A leucine on a strand of the target, flanked by two more leucines, lay at the centre of the site examined on UPF0102 protein DDZ73_16365 from Pseudomonadota. The binder was a 118-residue nanobody, numbered sequentially rather than by an antibody scheme. All structures and effects on binding were computed, and are presumably fair guesses rather than measurements.

Target sequence: MKRRPPGSHHWSEDIAAEFLQRQGLVLLLRNYRSRTGEIDLIMIDGQTLVFIEVKQRRDSQFGRPEEAVSRAKQAKLRRTAASYLQRHDRLQSRPCRFDVVAITGSPHAPDCRWIQNAFH

Starting nanobody: EVQLVESGGGLVQPGGSLRLSCAASGFTFSDYVMSWVRQAPGKGLEWIGRIYLGDFKEYNPSLQSLVTISRDNSKNTLYLQMNSLRAEDTATYYCARAGDGTDDMAYWGQGTTVTVSS

Modelled complex:
């Protein structure tokens, strides 16, 4: 068997990408990795470069998933995004934002919640 | 095994147009960033551009008006359309696939040669 396809272990990332594409966002990369960390999805929304964290819960939980991105994770995501931008001169001038897509339910009946500008 | 096979090269007159193809196999084509690069005789590699998973494209600014990159995921094929060809466009043209989750050039084809001459 060839290498497992990207996202095959994380069905929620595939669902988030498809959901955001239906909203008009354009997918650049999935599972970007650098020495400083990972970014689940990198997409374009018009002129804005969007770095997306996908959060998943197996069952319905009290509280909002977007509140679960810890300050340490936020810092790691900011560093990883900065590293990405340094390698991509042509993207550096675009506005950027960090979004969260929270997925609850099952692969057959997912509920997606999109939080734009979830942190700065 | 990852395979990339370029085709469509040949002799073309100045001012002409040519479309190159890159047939991909051994991987899920739609999951990868794809690039075109060329090398003129006696010169270094020159990046032409890349196309992302959702068909967002980046081009070398010096070539942007002369080339168009596209992909057909149903045919596992990457394309390079070149117009208004000049002698300096004579080169071997390569397609490349990125590594997982990146936009680098990790796997390369063997190239197809384009000669622009009267």
């Amino acid at each position: 068997m060839k290498r497992r396809p990207p996202g095959s272990h994380h069905w929620s990332e595939d669902i988030a990408a498809e959901f955001l594409q239906r909203q008009g966002l354009v997918l650049l990369l999935r599972n970007y990795r650098s020495r400083t960390g990972e970014i689940d999805l990198i997409m374009i929304d018009g002129q804005t470069l969007v770095f997306i964290e996908v959060k998943q819960r197996r069952d319905s939980q009290f509280g909002r998933p977007e509140e679960a991105v810890s300050r340490a994770k936020q810092a790691k995501l900011r560093r990883t995004a900065a590293s990405y931008l340094q390698r991509h001169d042509r993207l550096q001038s675009r506005p950027c934002r960090f979004d969260v897509v929270a997925i609850t339910g099952s692969p057959h009946a997912p509920d997606c919640r999109w939080i734009q500008n979830a942190f700065h | 095994e990852v395979q990339l096979v370029e085709s469509g090269g040949g002799l073309v007159q100045p001012g002409g147009s040519l479309r190159l193809s890159c047939a991909a196999s051994g991987f899920t084509f739609s999951d990868y960033v794809m690039s075109w690069v060329r090398q003129a005789p006696g010169k270094g590699l020159e990046w032409i551009g890349r196309i992302y998973l959702g068909d967002f494209k980046e081009y070398n600014p010096s070539l942007q008006s002369l080339v168009t990159i596209s992909r057909d995921n149903s045919k596992n094929t990457l394309y390079l359309q070149m117009n208004s060809l000049r002698a300096e466009d004579t080169a071997t043209y390569y397609c490349a696939r990125a590594g997982d989750g990146t936009d680098d050039m990790a796997y390369w084809g063997q190239g197809t040669t384009v000669t622009v001459s009267s």

In the starting model, binder CDR2 residues Y52, L53 and F56 covered target L27, L28, L29 and L91, and binder G54 formed a backbone hydrogen bond with L27. Binder W47, Y59 and P61 engaged target R90, while binder D31 and D103 met target R30 and H88, respectively. Each candidate was compared with the parent sequence, the best design up to that point.

The first candidate combined D31A and L53K and was expected to hurt binding severely. Binder D31 had formed a salt bridge with target R30, and L53 had rested against target L27 and L28. No reliable pose remained, possibly because of the lost charge pair, the lysine placed beside leucines, or both.

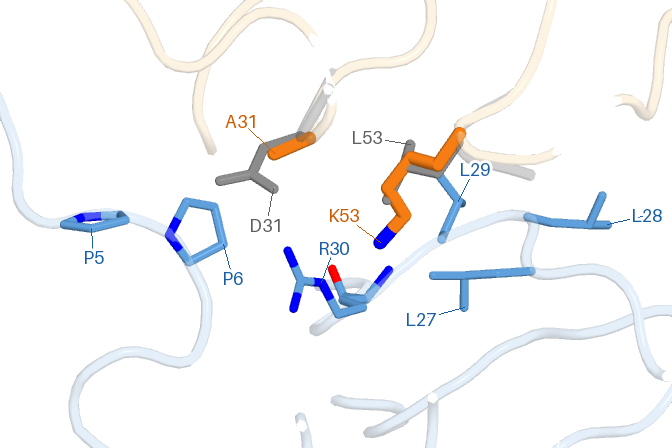
D31A and L53K laid onto the parent pose near target L27, L28 and R30, with old side chains gray, new ones orange and target residues blue. These views use one predicted model apiece and draw its polar contacts as dashes; the text follows the consensus of the predictions, so the two can differ.

L53Y with D100E was also expected to hurt greatly. The binder could no longer be placed with confidence. Because D100 in CDR3 had made no steady target contact, a bulky tyrosine against target L27 and L28 seemed the likelier cause, although the replacements were not separated.

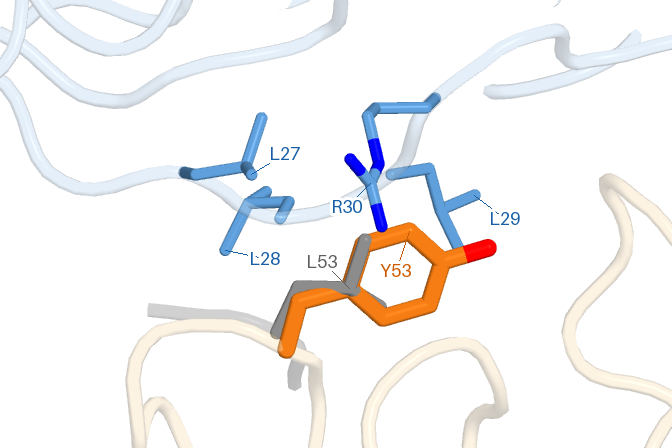
L53Y beside target L27, L28, L29 and R30.

The CDR1 replacement Y32G was expected to hurt. The tyrosine had only grazed target P6, and glycine kept no stable contact. The hydrogen bond from the binder Y59 backbone to target R90 also disappeared, suggesting an indirect effect on how the nanobody sat.

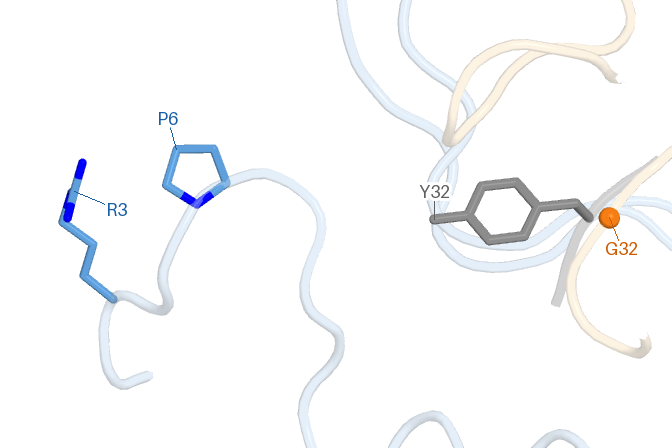
Y32G near target R3 and P6.

Made alone, L53T was expected to hurt badly. The packing against target L27 and L28 gave way to an uncertain pose. Threonine is shorter and more polar than leucine, and probably covered these hydrophobic residues poorly.

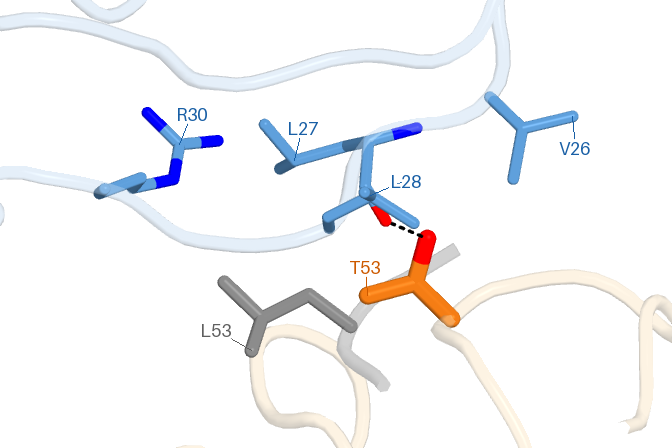
L53T with target V26, L27, L28 and R30.

Pairing R50S with F56Y in CDR2 was expected to leave binding about the same. Position 50 gave up a marginal contact with target H88. Binder Y56 kept the packing on target L28 but met I44 in place of L91, and binder G101 gained a backbone hydrogen bond with target R33. Retaining a similar aromatic ring may explain the tolerance.

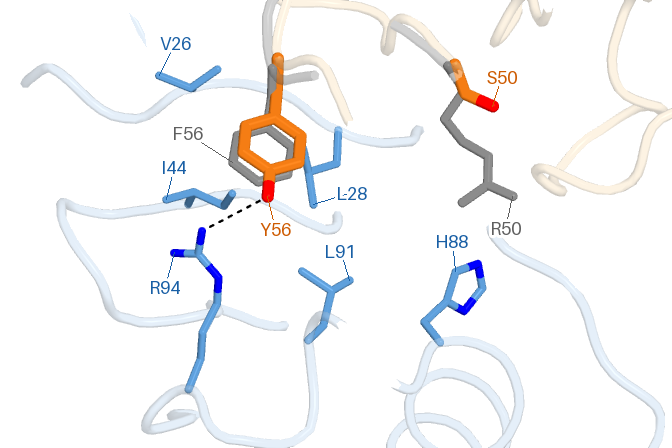
R50S and F56Y among target L28, I44, H88 and L91.

R97Q, at the base of CDR3, was expected to hurt markedly. Binder R97 had no persistent contact with the target, yet the candidate lacked a dependable pose. The contacts did not explain this, though the arginine may have supported the loop's shape.

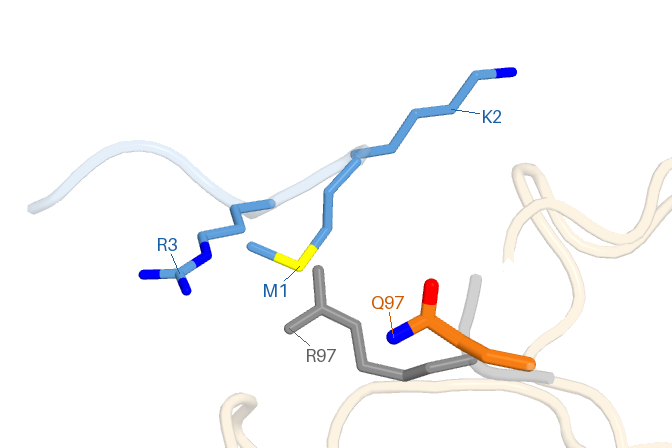
R97Q with target M1, K2 and R3.

The L53A candidate was expected to hurt binding severely. With only a methyl group where leucine had met target L27 and L28, the complex was no longer confidently modelled. Alongside the lysine, tyrosine and threonine candidates, this suggested that both the size and the hydrophobicity of leucine mattered.

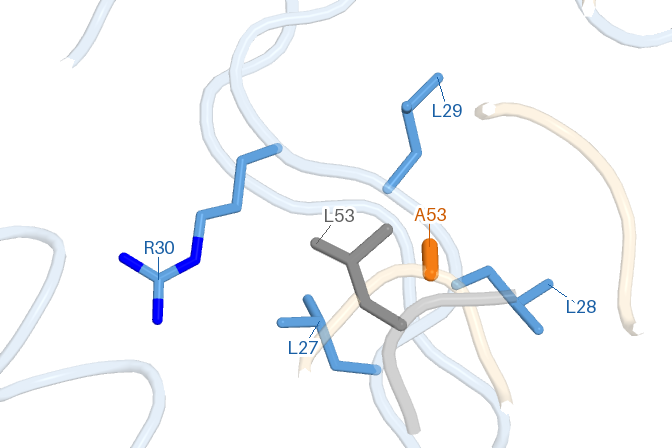
L53A facing target L27, L28, L29 and R30.

Together, F56T and G101K were expected to hurt greatly. Binder F56 had packed against target L28 and L91, while G101 in CDR3 had skimmed the target from L29 to R33. Either losing the ring or placing a long, positive side chain near target arginines could account for the unresolved pose.

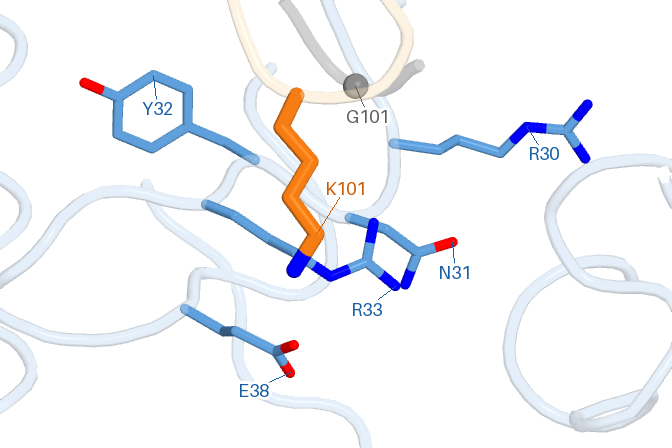
G101K laid onto the parent pose near target R30, N31, Y32 and R33.

In CDR1, Y32P with V33Y was expected to do substantial harm. Binder Y32 had lightly touched target P6, as V33 had target L28 and L29, and no credible pose survived their replacement. Proline may have distorted the loop, or the new tyrosine may have crowded the interface.

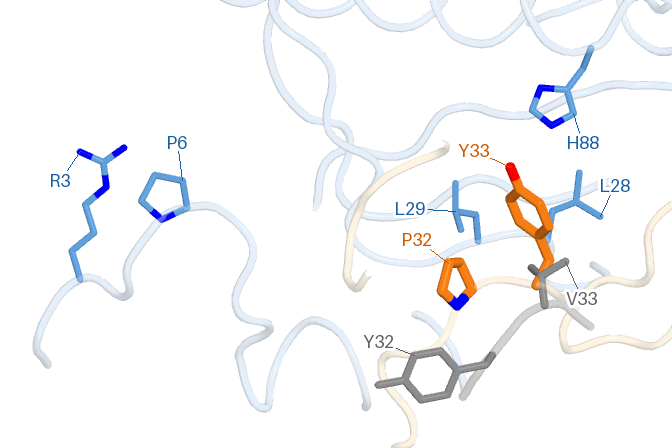
Y32P and V33Y near target P6, L28, L29 and H88.

The CDR2 replacement E58L was expected to help, and this candidate became the parent sequence. Glutamate had only brushed target H88, R90 and L91, whereas leucine packed against L91, plausibly a better partner for a nonpolar side chain. The backbone bond between binder G101 and target R33 also appeared, although it had accompanied no net gain earlier.

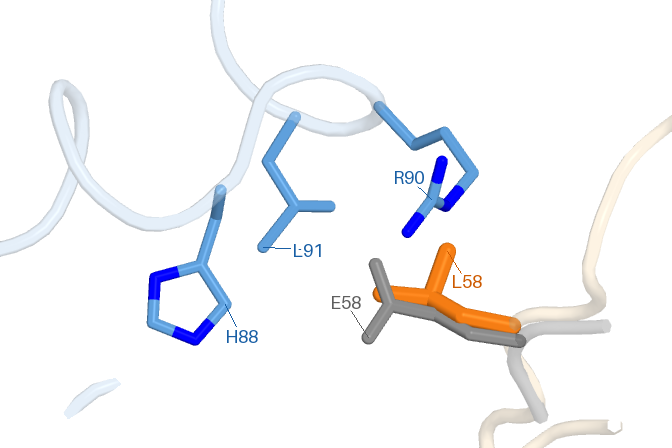
E58L beside target H88, R90 and L91.

On this new background, G101V with T102A was expected to hurt badly. Binder G101 had bonded to the backbone of target R33, and T102 had lain at the edge of target L29 and Y32. The pose became unreliable. Both candidates that replaced G101 fared poorly, hinting at little room for a side chain, but each carried a second replacement.

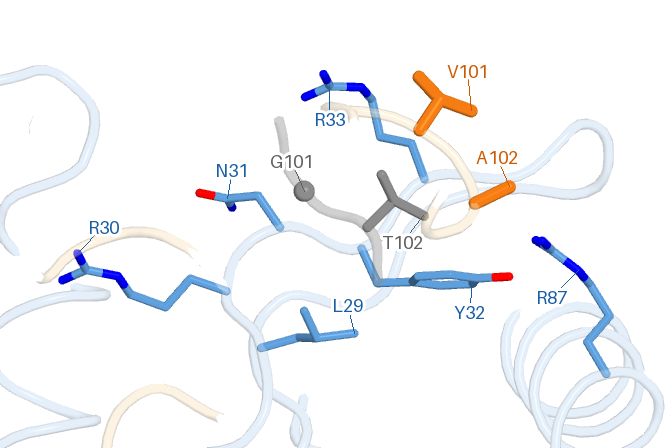
G101V and T102A laid onto the parent pose near target L29, Y32 and R33.

Y52S combined with F56W was expected to hurt severely. In the parent sequence, Y52 had covered target L28 and L29, and F56 had nestled among target L28, I44, L91 and R94. Removing one ring while enlarging the other probably spoiled the fit around L28, as no trustworthy pose emerged.

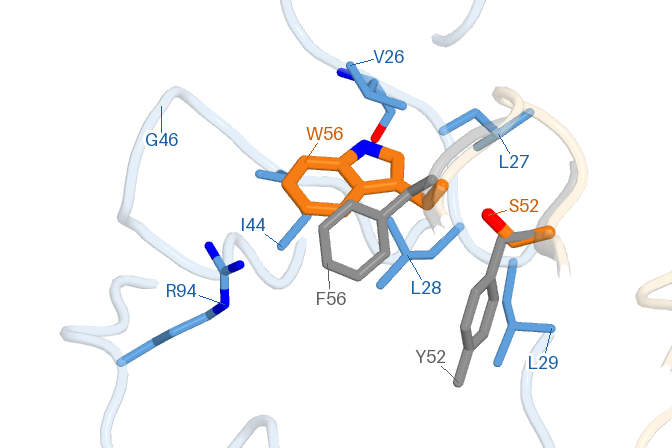
Y52S and F56W laid onto the parent pose near target L28, L29, I44 and R94.

The CDR3 pair D103E and M105P was expected to help and was carried forward. Binder E103 kept the aspartate's hydrogen bonds to target Y84 and H88 and its packing on H88, and added packing on Y84. Position 105 made no steady contact before or after. The gain came although binder L53 lost a backbone bond with target L28 and packing on L29, and G101 lost its bond with target R33. Glutamate's longer reach, a loop stiffened by proline, or both may have contributed.

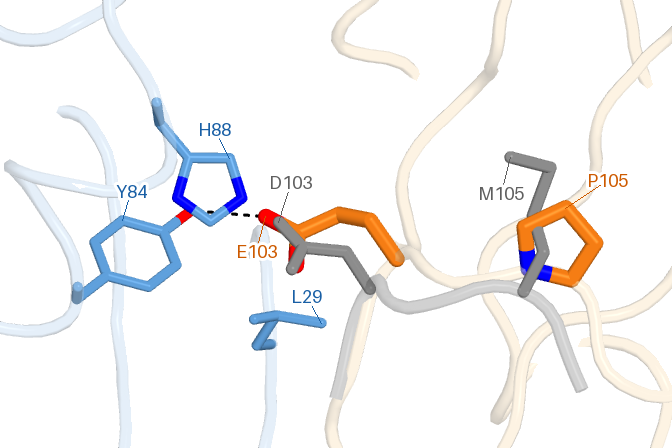
D103E and M105P with target L29, Y84 and H88.

D31E was expected to make little difference, so the parent sequence was retained. The salt bridge with target R30 vanished, leaving only a faint contact with target H9. That bridge therefore seemed dispensable here, consistent with L53K having been the more damaging replacement in the first candidate.

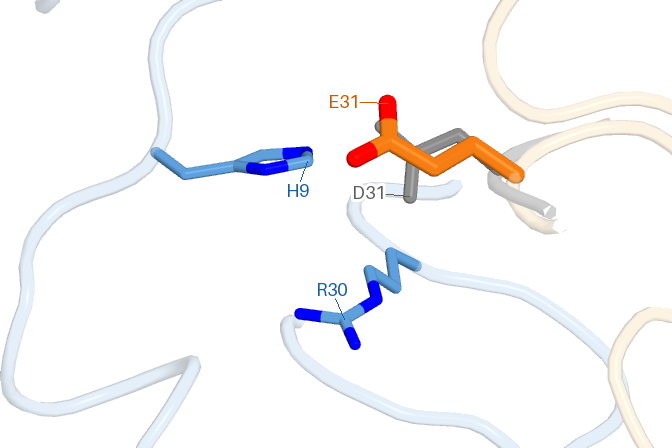
D31E near target H9 and R30.

A candidate carrying D55G in CDR2 and T102N in CDR3 was expected to help, and it replaced the parent sequence. Binder D55 had no stable contact, while G55 just reached target V26. Binder N102 kept threonine's light contact with target L29 but not that with R87. These small differences did not explain the gain.

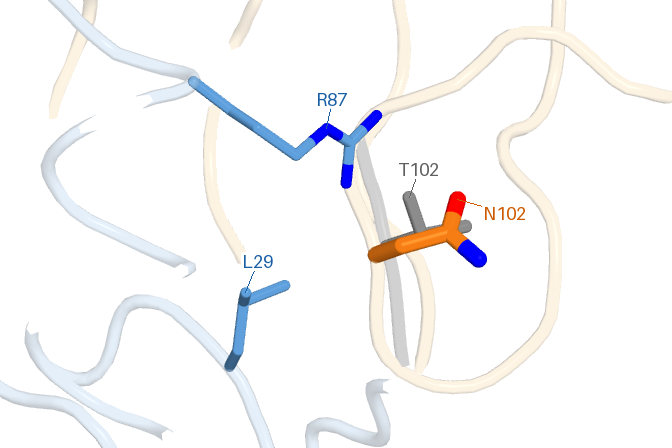
T102N near target L29 and R87.

Y52V was expected to hurt greatly. The tyrosine had lain against target L28, and with valine the binder had no well-defined placement. Like the earlier serine candidate, this suggested that a small side chain could not stand in for the ring.

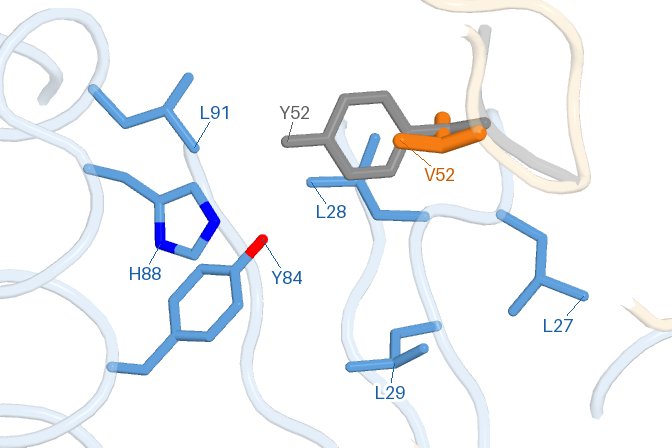
Y52V among target L27, L28, L29, Y84, H88 and L91.

The best design overall carried D55G, E58L, T102N, D103E and M105P. It was predicted to bind far better than the starting nanobody, with a confidently modelled interface.

Final nanobody: EVQLVESGGGLVQPGGSLRLSCAASGFTFSDYVMSWVRQAPGKGLEWIGRIYLGGFKLYNPSLQSLVTISRDNSKNTLYLQMNSLRAEDTATYYCARAGDGNEDPAYWGQGTTVTVSS

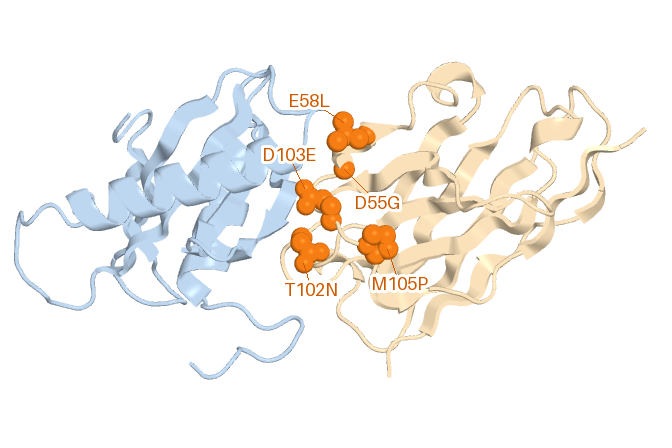
The final complex, with the target pale blue, the binder pale orange and side chains that differ from the start shown as orange spheres.

The predictions favored a hydrophobic CDR2 surface over the target's leucines. On the binder, this meant an aromatic Y52 against target L28, leucine at 53 against L27 and L28, and the G54 backbone bonded to L27. Phenylalanine at 56 covered target L28, L91 and R94, with tyrosine apparently tolerated, and leucine at 58 suited target R90 and L91 better than glutamate. Binder W47, P61 and the Y59 backbone also held target R90. CDR3 supplied the polar contacts, with E103 hydrogen-bonded to target Y84 and H88 and D104 forming a salt bridge with target R87.

The predictions disfavored shrinking binder Y52 or L53, and also Y32G and R97Q, although those positions had little or no direct contact. Paired replacements argued more tentatively against lysine or tyrosine at 53, threonine or tryptophan at 56, and lysine or valine at 101. Overall, they favored preserving close nonpolar packing on the target's leucines over retaining the salt bridge to target R30.